User: An arginine on the target, a FlgN family protein from Halobacteroidaceae, reaches out of a largely helical site to hydrogen-bond with a nanobody's backbone. What else holds this pair together?

Target: MVTKLIEILQAEYQIYQELYRLSEEKQEIIIDNRVEDLLEIIEEEQKEVQKIDQLEGKRIDILEKIAAKNSLQEGELSFDKLIELISEPQKSQLQEIRSDILELLEELQEINEINANLIRESLQLTDYTLELLTNSNIGKTNTYQKPGDKGQDSSDQQRRIIDQKV

Starting nanobody: EVQLVESGGGLVQPGGSLTLSCAASGFTFSGYNMAWYRQAPGKKRELVAFINVLGSTNYMDSVKGRFTISRDNAKNSVYLQMNSLRAEDTAVYYCAARGLFDYGPSWGQGTLVTVSS

In silico complex, binder last:
């Protein structure tokens, strides 16, 4: 039972590593404003998350069997309790994979927060650009861009027609 | 030992909003899936919203579009933003935590939300 638990956790670790790699790629896609690539990478992320969900079901089933064998209720089998019930070398293996997973999860959560902020900033830039274009229809103003240049798409007549507030 | 403390409950009018908070301690928060459950008088406790360690969320159908679960791992906290509240949302709301290395969830003591005129 514990050997199978360690195998499940090792498989989850590999999936978390793939999610981290996807998050690094996703960051570049967001910075480059590659919307179609962003949709594709989100789909790939969802497939990896589905694999985690399946493995989590197997993990819970094994822990249920361990808890029942030791006359423990659902809330009584924590990691600390589990470590008390097992011996070396499985005890050390389980502690190591737990430490590796927790460290990787923190790194993954950090890069996901950066990516969420980049997406949020891009949406705020779109709103800000729309507000500038609307306000410039009251008077002439420079086209604001971030990043790149969109001066070739500009029309003074169209911008002056738009009536919008901040 | 896992400890969960809910706050932010209270009395609110229909159509109003509340933010529930759950402060967690005694565990490595980043390794825990978090959830909000609720229990109305005479009813069974039901899952309202779930957020896993990856930030992926799921909601019961009746709250989709009105409630938002979020987590802040730096503050060891999970939140439930409740908008467009209805009388049927009246319940005691419970924070729940399940570690990736634990079998079953741990529970908070609950916070009462009353939606009434």
């Amino acid at each position: 039972m514990v050997t199978k638990l360690i195998e499940i956790l090792q498989a989850e670790y590999q999936i978390y590593q793939e999610l981290y790699r996807l998050s690094e790629e996703k960051q570049e896609i967001i910075i480059d404003n590659r919307v179609e690539d962003l949709l594709e990478i989100i789909e790939e992320e969802q497939k990896e998350v589905q694999k985690i969900d399946q493995l989590e079901g197997k993990r819970i089933d094994i822990l249920e069997k361990i808890a029942a064998k030791n006359s423990l209720q659902e809330g009584e089998l924590s990691f600390d309790k589990l470590i008390e019930l097992i011996s070396e070398p499985q005890k050390s293996q389980l502690q190591e994979i737990r430490s590796d997973i927790l460290e990787l999860l923190e790194e993954l959560q950090e890069i996901n927060e950066i990516n969420a902020n980049l997406i949020r900033e891009s949406l705020q830039l779109t709103d800000y650009t729309l507000e500038l274009l609307t306000n410039s229809n009251i008077g002439k103003t420079n086209t604001y861009q971030k990043p790149g240049d969109k001066g070739q798409d500009s029309s003074d007549q169209q911008r002056r027609i738009i009536d919008q507030k901040v | 030992e896992v400890q969960l403390v809910e706050s932010g409950g209270g009395l609110v009018q229909p159509g109003g909003s509340l933010t529930l908070s759950c402060a967690a301690s005694g565990f490595t928060f980043s390794g825990y899936n978090m959830a909000w459950y609720r229990q109305a008088p005479g009813k069974k406790r039901e899952l309202v919203a779930f957020i896993n360690v990856l930030g992926s969320t799921n909601y019961m159908d009746s709250v989709k579009g009105r409630f938002t679960i979020s987590r802040d791992n730096a503050k060891n906290s999970v939140y439930l933003q409740m908008n467009s509240l209805r009388a049927e949302d009246t319940a005691v709301y419970y924070c729940a935590a399940r570690g990736l290395f634990d079998y079953g969830p741990s529970w908070g003591q609950g916070t009462l939300v009353t939606v009434s005129s």

Advisor: The complexes are modeled and the outcomes predicted from them, so nothing here is measured. Numbering runs sequentially along each chain, not by an antibody scheme.

In the binder's CDR3 loop, Phe101 nestles among target Leu9, Phe79, Arg98, Ile101 and Leu102, while Tyr103 lies across target Ile60, Leu63, Glu64, Ala67, Glu74 and Leu77. That loop's backbone meets the arginine, target Arg59. CDR1 and CDR2 both hydrogen-bond to target Gln109. Each edit is made on the parent, the best design so far.

User: Does L100P reduce the binder's hold on the target?

Advisor: Yes, the predicted hold is reduced. Proline keeps this CDR3 position's backbone hydrogen bond to target Arg59 and adds contact with target Leu102. However, binder Tyr103 loses its packing and backbone bond with target Leu77, suggesting that the rigid ring disturbs the loop farther along.

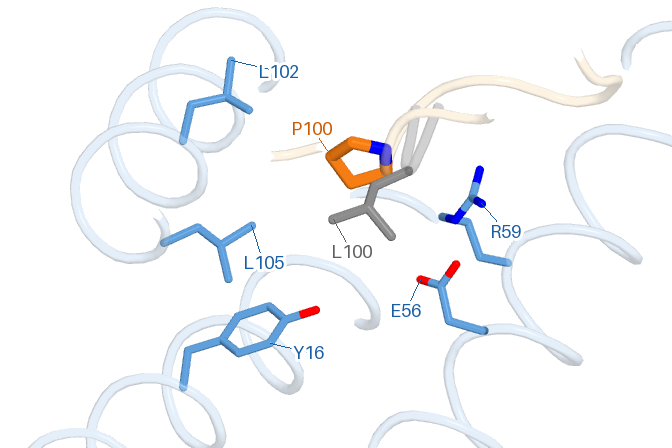
L100P, with the old side chain gray, the new one orange, and target residues including Arg59 and Leu102 blue. Only one of the repeated predictions is pictured each time, with dashes for its possible hydrogen bonds; only those that persist from model to model count as bonds in the text.

User: Would T28E make it a weaker binder?

Advisor: Not weaker, just about equivalent in the predictions. In CDR1, Thr28 only grazes target Glu106. Glutamate puts a like charge beside that residue, and binder Leu54 loses contact with target Leu19, but neither carries an evident cost. The parent stays.

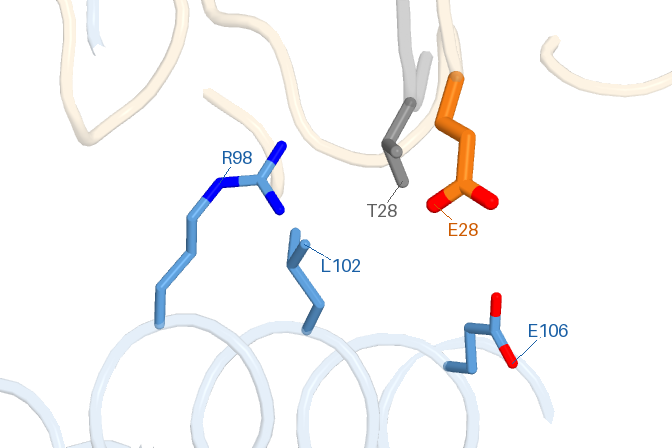
T28E near target Arg98, Leu102 and Glu106.

User: Tell me whether L100N gains or loses affinity.

Advisor: It loses predicted affinity. Asparagine retains the backbone bond to target Arg59 and adds a hydrogen bond to target Tyr16. That new bond may not repay the cost of stripping water from a polar amide.

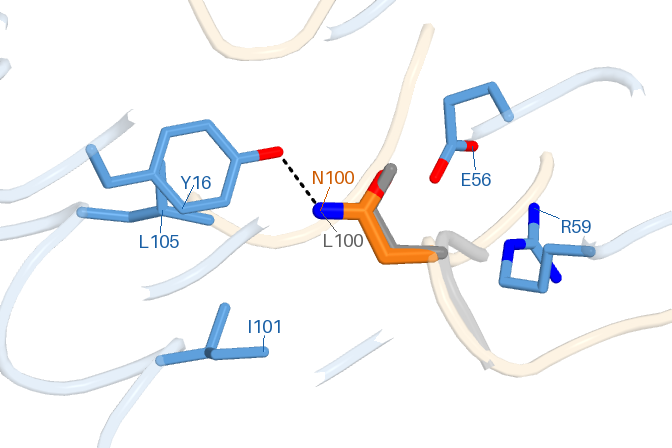
L100N near target Tyr16, Glu56 and Arg59.

User: Does Y103R disrupt association with the target?

Advisor: Yes, computed association is severely disrupted. Binder Tyr103 spreads its ring over the patch around target Leu63 and pairs backbones with target Leu77. Arginine cannot be placed reliably, so its contacts are unknown, though a flexible, charged chain is plausibly a poor substitute for that ring.

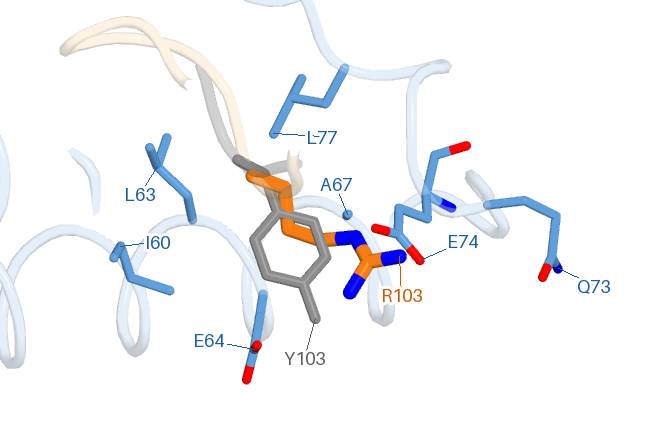
Y103R near target Ile60, Leu63, Glu74 and Leu77.

User: With S30R, is binding tightened or loosened?

Advisor: Tightened, by the look of the model. In CDR1, Ser30 offers a backbone hydrogen bond to target Gln109. Arginine instead bonds to the backbone of target Leu102 and lies against target Glu106, forming a salt bridge. Its length and positive charge seem to suit this acidic spot. This design becomes the parent.

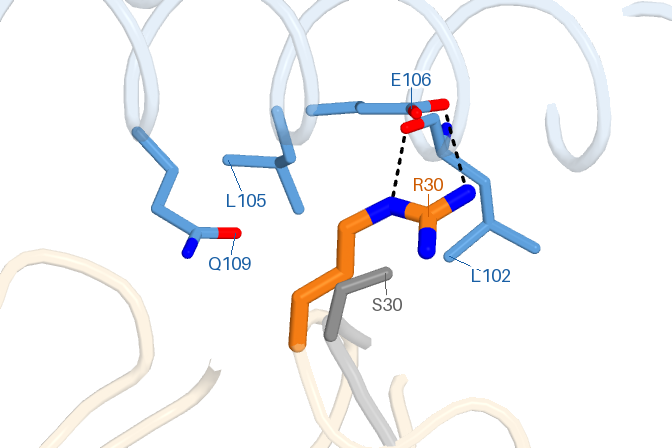
S30R near target Leu102, Glu106 and Gln109.

User: Does R30G then reduce the hold?

Advisor: No, the predicted hold is essentially unaffected. Glycine gives up the arginine's contacts but restores the backbone bond to target Gln109. The binder shifts: its Leu54 trades target Ile52 for Leu108, and its Asn33 loses a hydrogen bond to target Glu56. The salt bridge therefore looks dispensable when another arrangement compensates. The parent keeps Arg30.

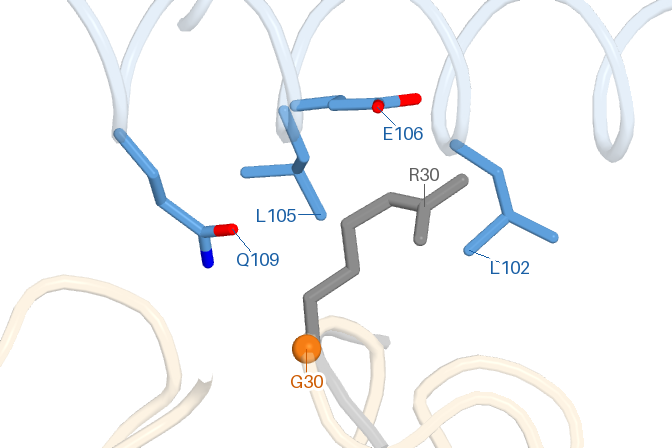
R30G near target Leu102, Glu106 and Gln109.

User: Can you tell me if L54F makes a weaker binder?

Advisor: Yes, it is predicted to be weaker. In CDR2, Leu54 rests against target Tyr16, Leu19 and Ile52, and phenylalanine also reaches target Leu105 and Leu108. The binder moves, its Arg30 gaining a hydrogen bond to target Gln109 and its Asn33 losing the one to target Glu56. The larger ring may win contacts at the expense of overall fit.

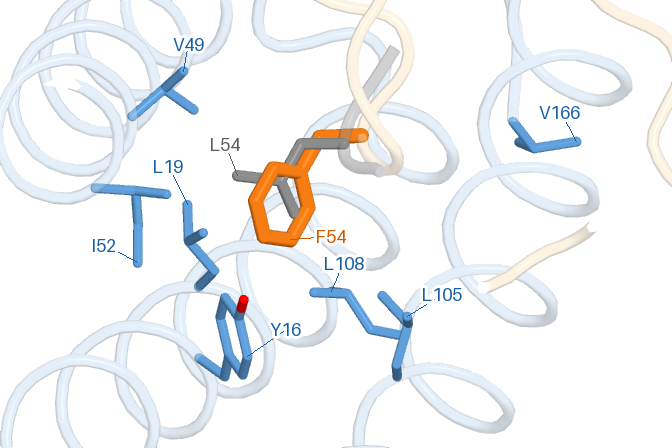
L54F among target Tyr16, Leu19, Ile52, Leu105 and Leu108.

User: Does R30P gain or lose affinity?

Advisor: It loses affinity in the model. The salt bridge to target Glu106 and the bond to target Leu102 disappear, the binder repositions, and proline merely brushes target Leu105 and Gln109. Unlike serine or glycine, it makes no backbone bond to target Gln109, perhaps because its backbone is constrained and has no amide hydrogen.

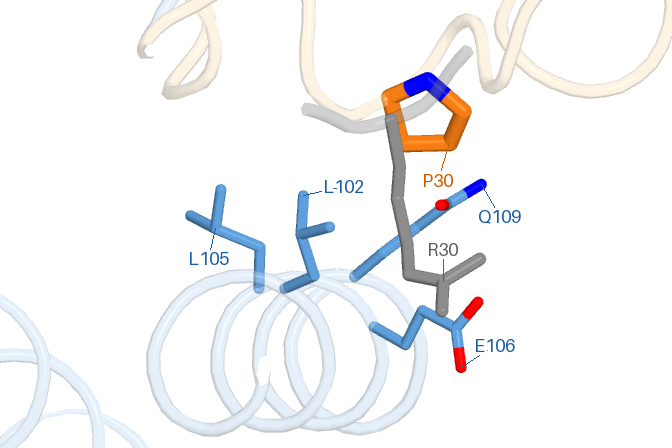
R30P near target Leu105, Glu106 and Gln109.

User: Does G55H disrupt association?

Advisor: No, predicted association is promoted. Neither glycine nor histidine at this CDR2 position touches the target consistently. Elsewhere, binder Thr28 gains packing against target Leu102, but the contacts do not really explain the improvement. G55H joins S30R in the parent.

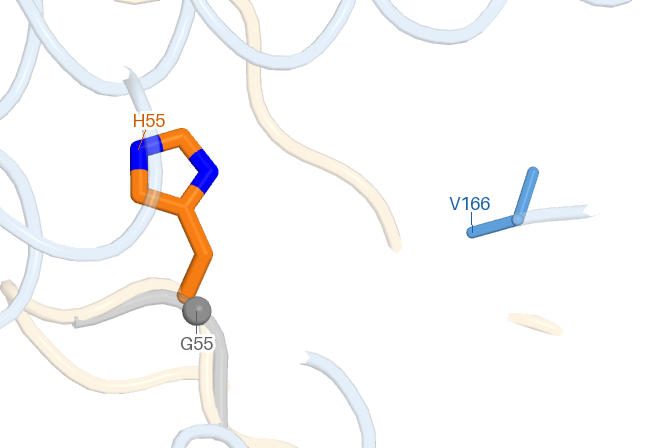
G55H with target Val166.

User: Does Y103W tighten or loosen binding?

Advisor: It is predicted to loosen binding greatly. Tryptophan keeps the tyrosine's packing partners and adds target Ile60 and Gln73. The backbone bond to target Leu77 survives, while one the parent makes to target Gly75 is lost. The bulkier ring may sit poorly against this target loop, although the contacts hardly account for so large a drop.

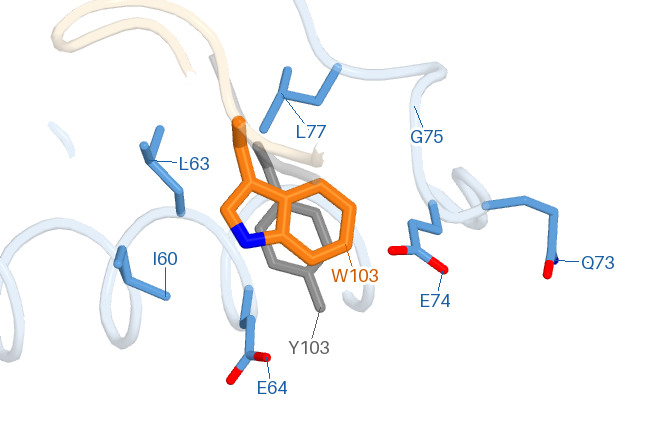
Y103W near target Ile60, Gln73, Gly75 and Leu77.

User: Is the hold reduced by F101Q?

Advisor: Yes, the computed hold is reduced. Glutamine still touches target Leu9 and Phe79 and bonds to the backbone of target Leu94, but loses the ring's contacts with target Arg98, Ile101 and Leu102. Binder Leu100 picks up the last two, apparently too little to replace an aromatic ring in this mostly hydrophobic pocket.

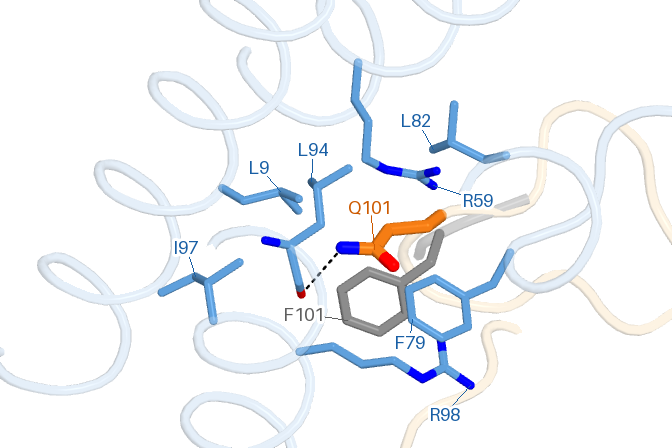
F101Q among target Leu9, Phe79, Leu94 and Arg98.

User: Would N33Y make a weaker binder?

Advisor: Yes, a far weaker one, according to the prediction. Both residues at this CDR1 position hydrogen-bond to target Glu56, but with tyrosine the binder sits differently. Its Leu54 leaves target Leu19 and Ile52, its Gly99 loses a backbone bond to target Arg59, and its own Arg98 approaches that same positive residue. The added bulk probably displaces the other loops.

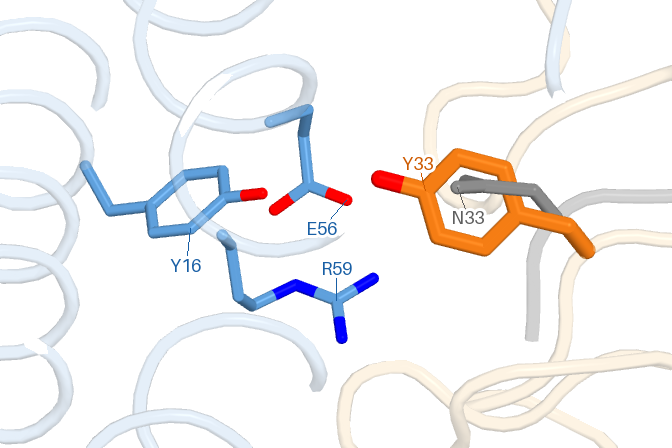
N33Y near target Tyr16, Glu56 and Arg59.

User: Tell me whether D102V gains or loses affinity.

Advisor: Neither; expected affinity is about unchanged. In CDR3, valine keeps the aspartate's contact with target Ser78 but drops its hydrogen bond to the backbone of target Phe79. Binder Tyr103 gains contact with target Gln73, which may offset the loss. The parent keeps Asp102.

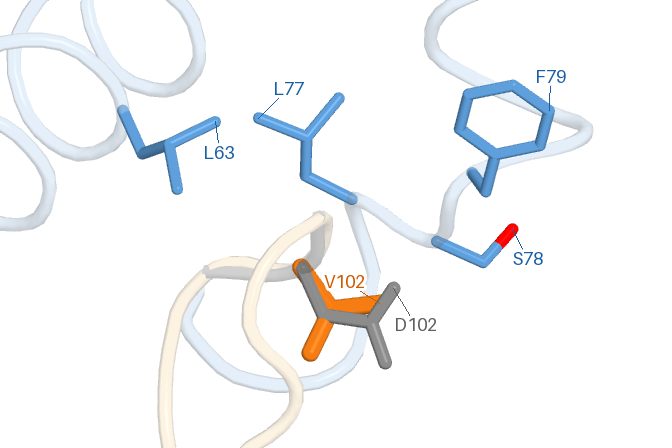
D102V near target Leu77, Ser78 and Phe79.

User: Is association disrupted by G31N?

Advisor: No, modeled association is promoted. In CDR1, glycine skims target Leu102, and asparagine adds only glancing contact with target Leu105 and Gln109. The benefit may be indirect: binder Arg30 and Val53 gain backbone bonds to target Gln109, and binder Leu54 exchanges target Leu19 for Leu108. Meanwhile, binder Thr28 and Asn33 release target Leu102 and Glu56, respectively. G31N is carried forward.

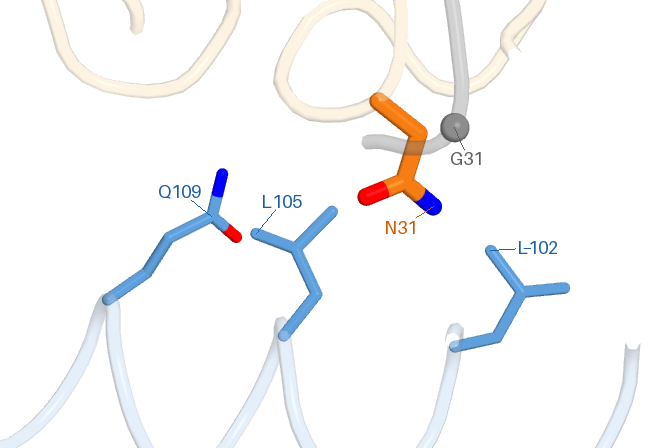
G31N near target Leu102, Leu105 and Gln109.

User: With L100V, is binding tightened or loosened?

Advisor: Loosened, going by the prediction. Valine preserves the backbone bond to target Arg59, and binder Phe101 adds another, so the contacts leave the loss unexplained. Leucine may support the loop's shape better than valine, proline or asparagine does.

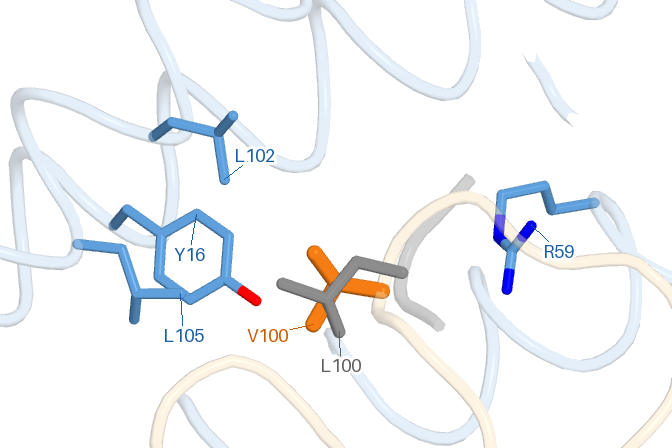
L100V near target Tyr16, Arg59, Leu102 and Leu105.

User: Which design is best overall?

Advisor: The one combining S30R, G31N and G55H. It is predicted to bind far better than the starting nanobody, and its interface is modeled with confidence.

Final nanobody: EVQLVESGGGLVQPGGSLTLSCAASGFTFRNYNMAWYRQAPGKKRELVAFINVLHSTNYMDSVKGRFTISRDNAKNSVYLQMNSLRAEDTAVYYCAARGLFDYGPSWGQGTLVTVSS

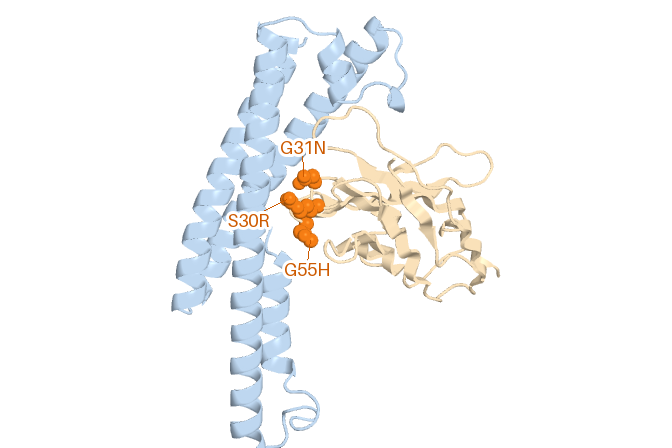
The final complex, with the target pale blue, the binder pale orange, and the side chains from S30R, G31N and G55H as orange spheres.

User: So what does this target want from a binder?

Advisor: The predictions favor two aromatic anchors in CDR3: Phe101 in the hydrophobic pocket by target Leu9 and Phe79, and Tyr103 across target Leu63, Glu74 and Leu77. Beside them, they prefer leucine at binder position 100, its backbone bonded to target Arg59, while position 102 accepts aspartate or valine.

In CDR1 and CDR2, they favor backbone bonds to target Gln109, Leu54 against target Tyr16, and Arg30 beside target Glu106, although glycine does about as well at position 30. Binder Asn31 and His55 appear to help indirectly.

They argue against proline at binder positions 30 and 100, glutamine or arginine in place of the respective anchors, and bulkier aromatics at 33, 54 and 103, even when those add contacts.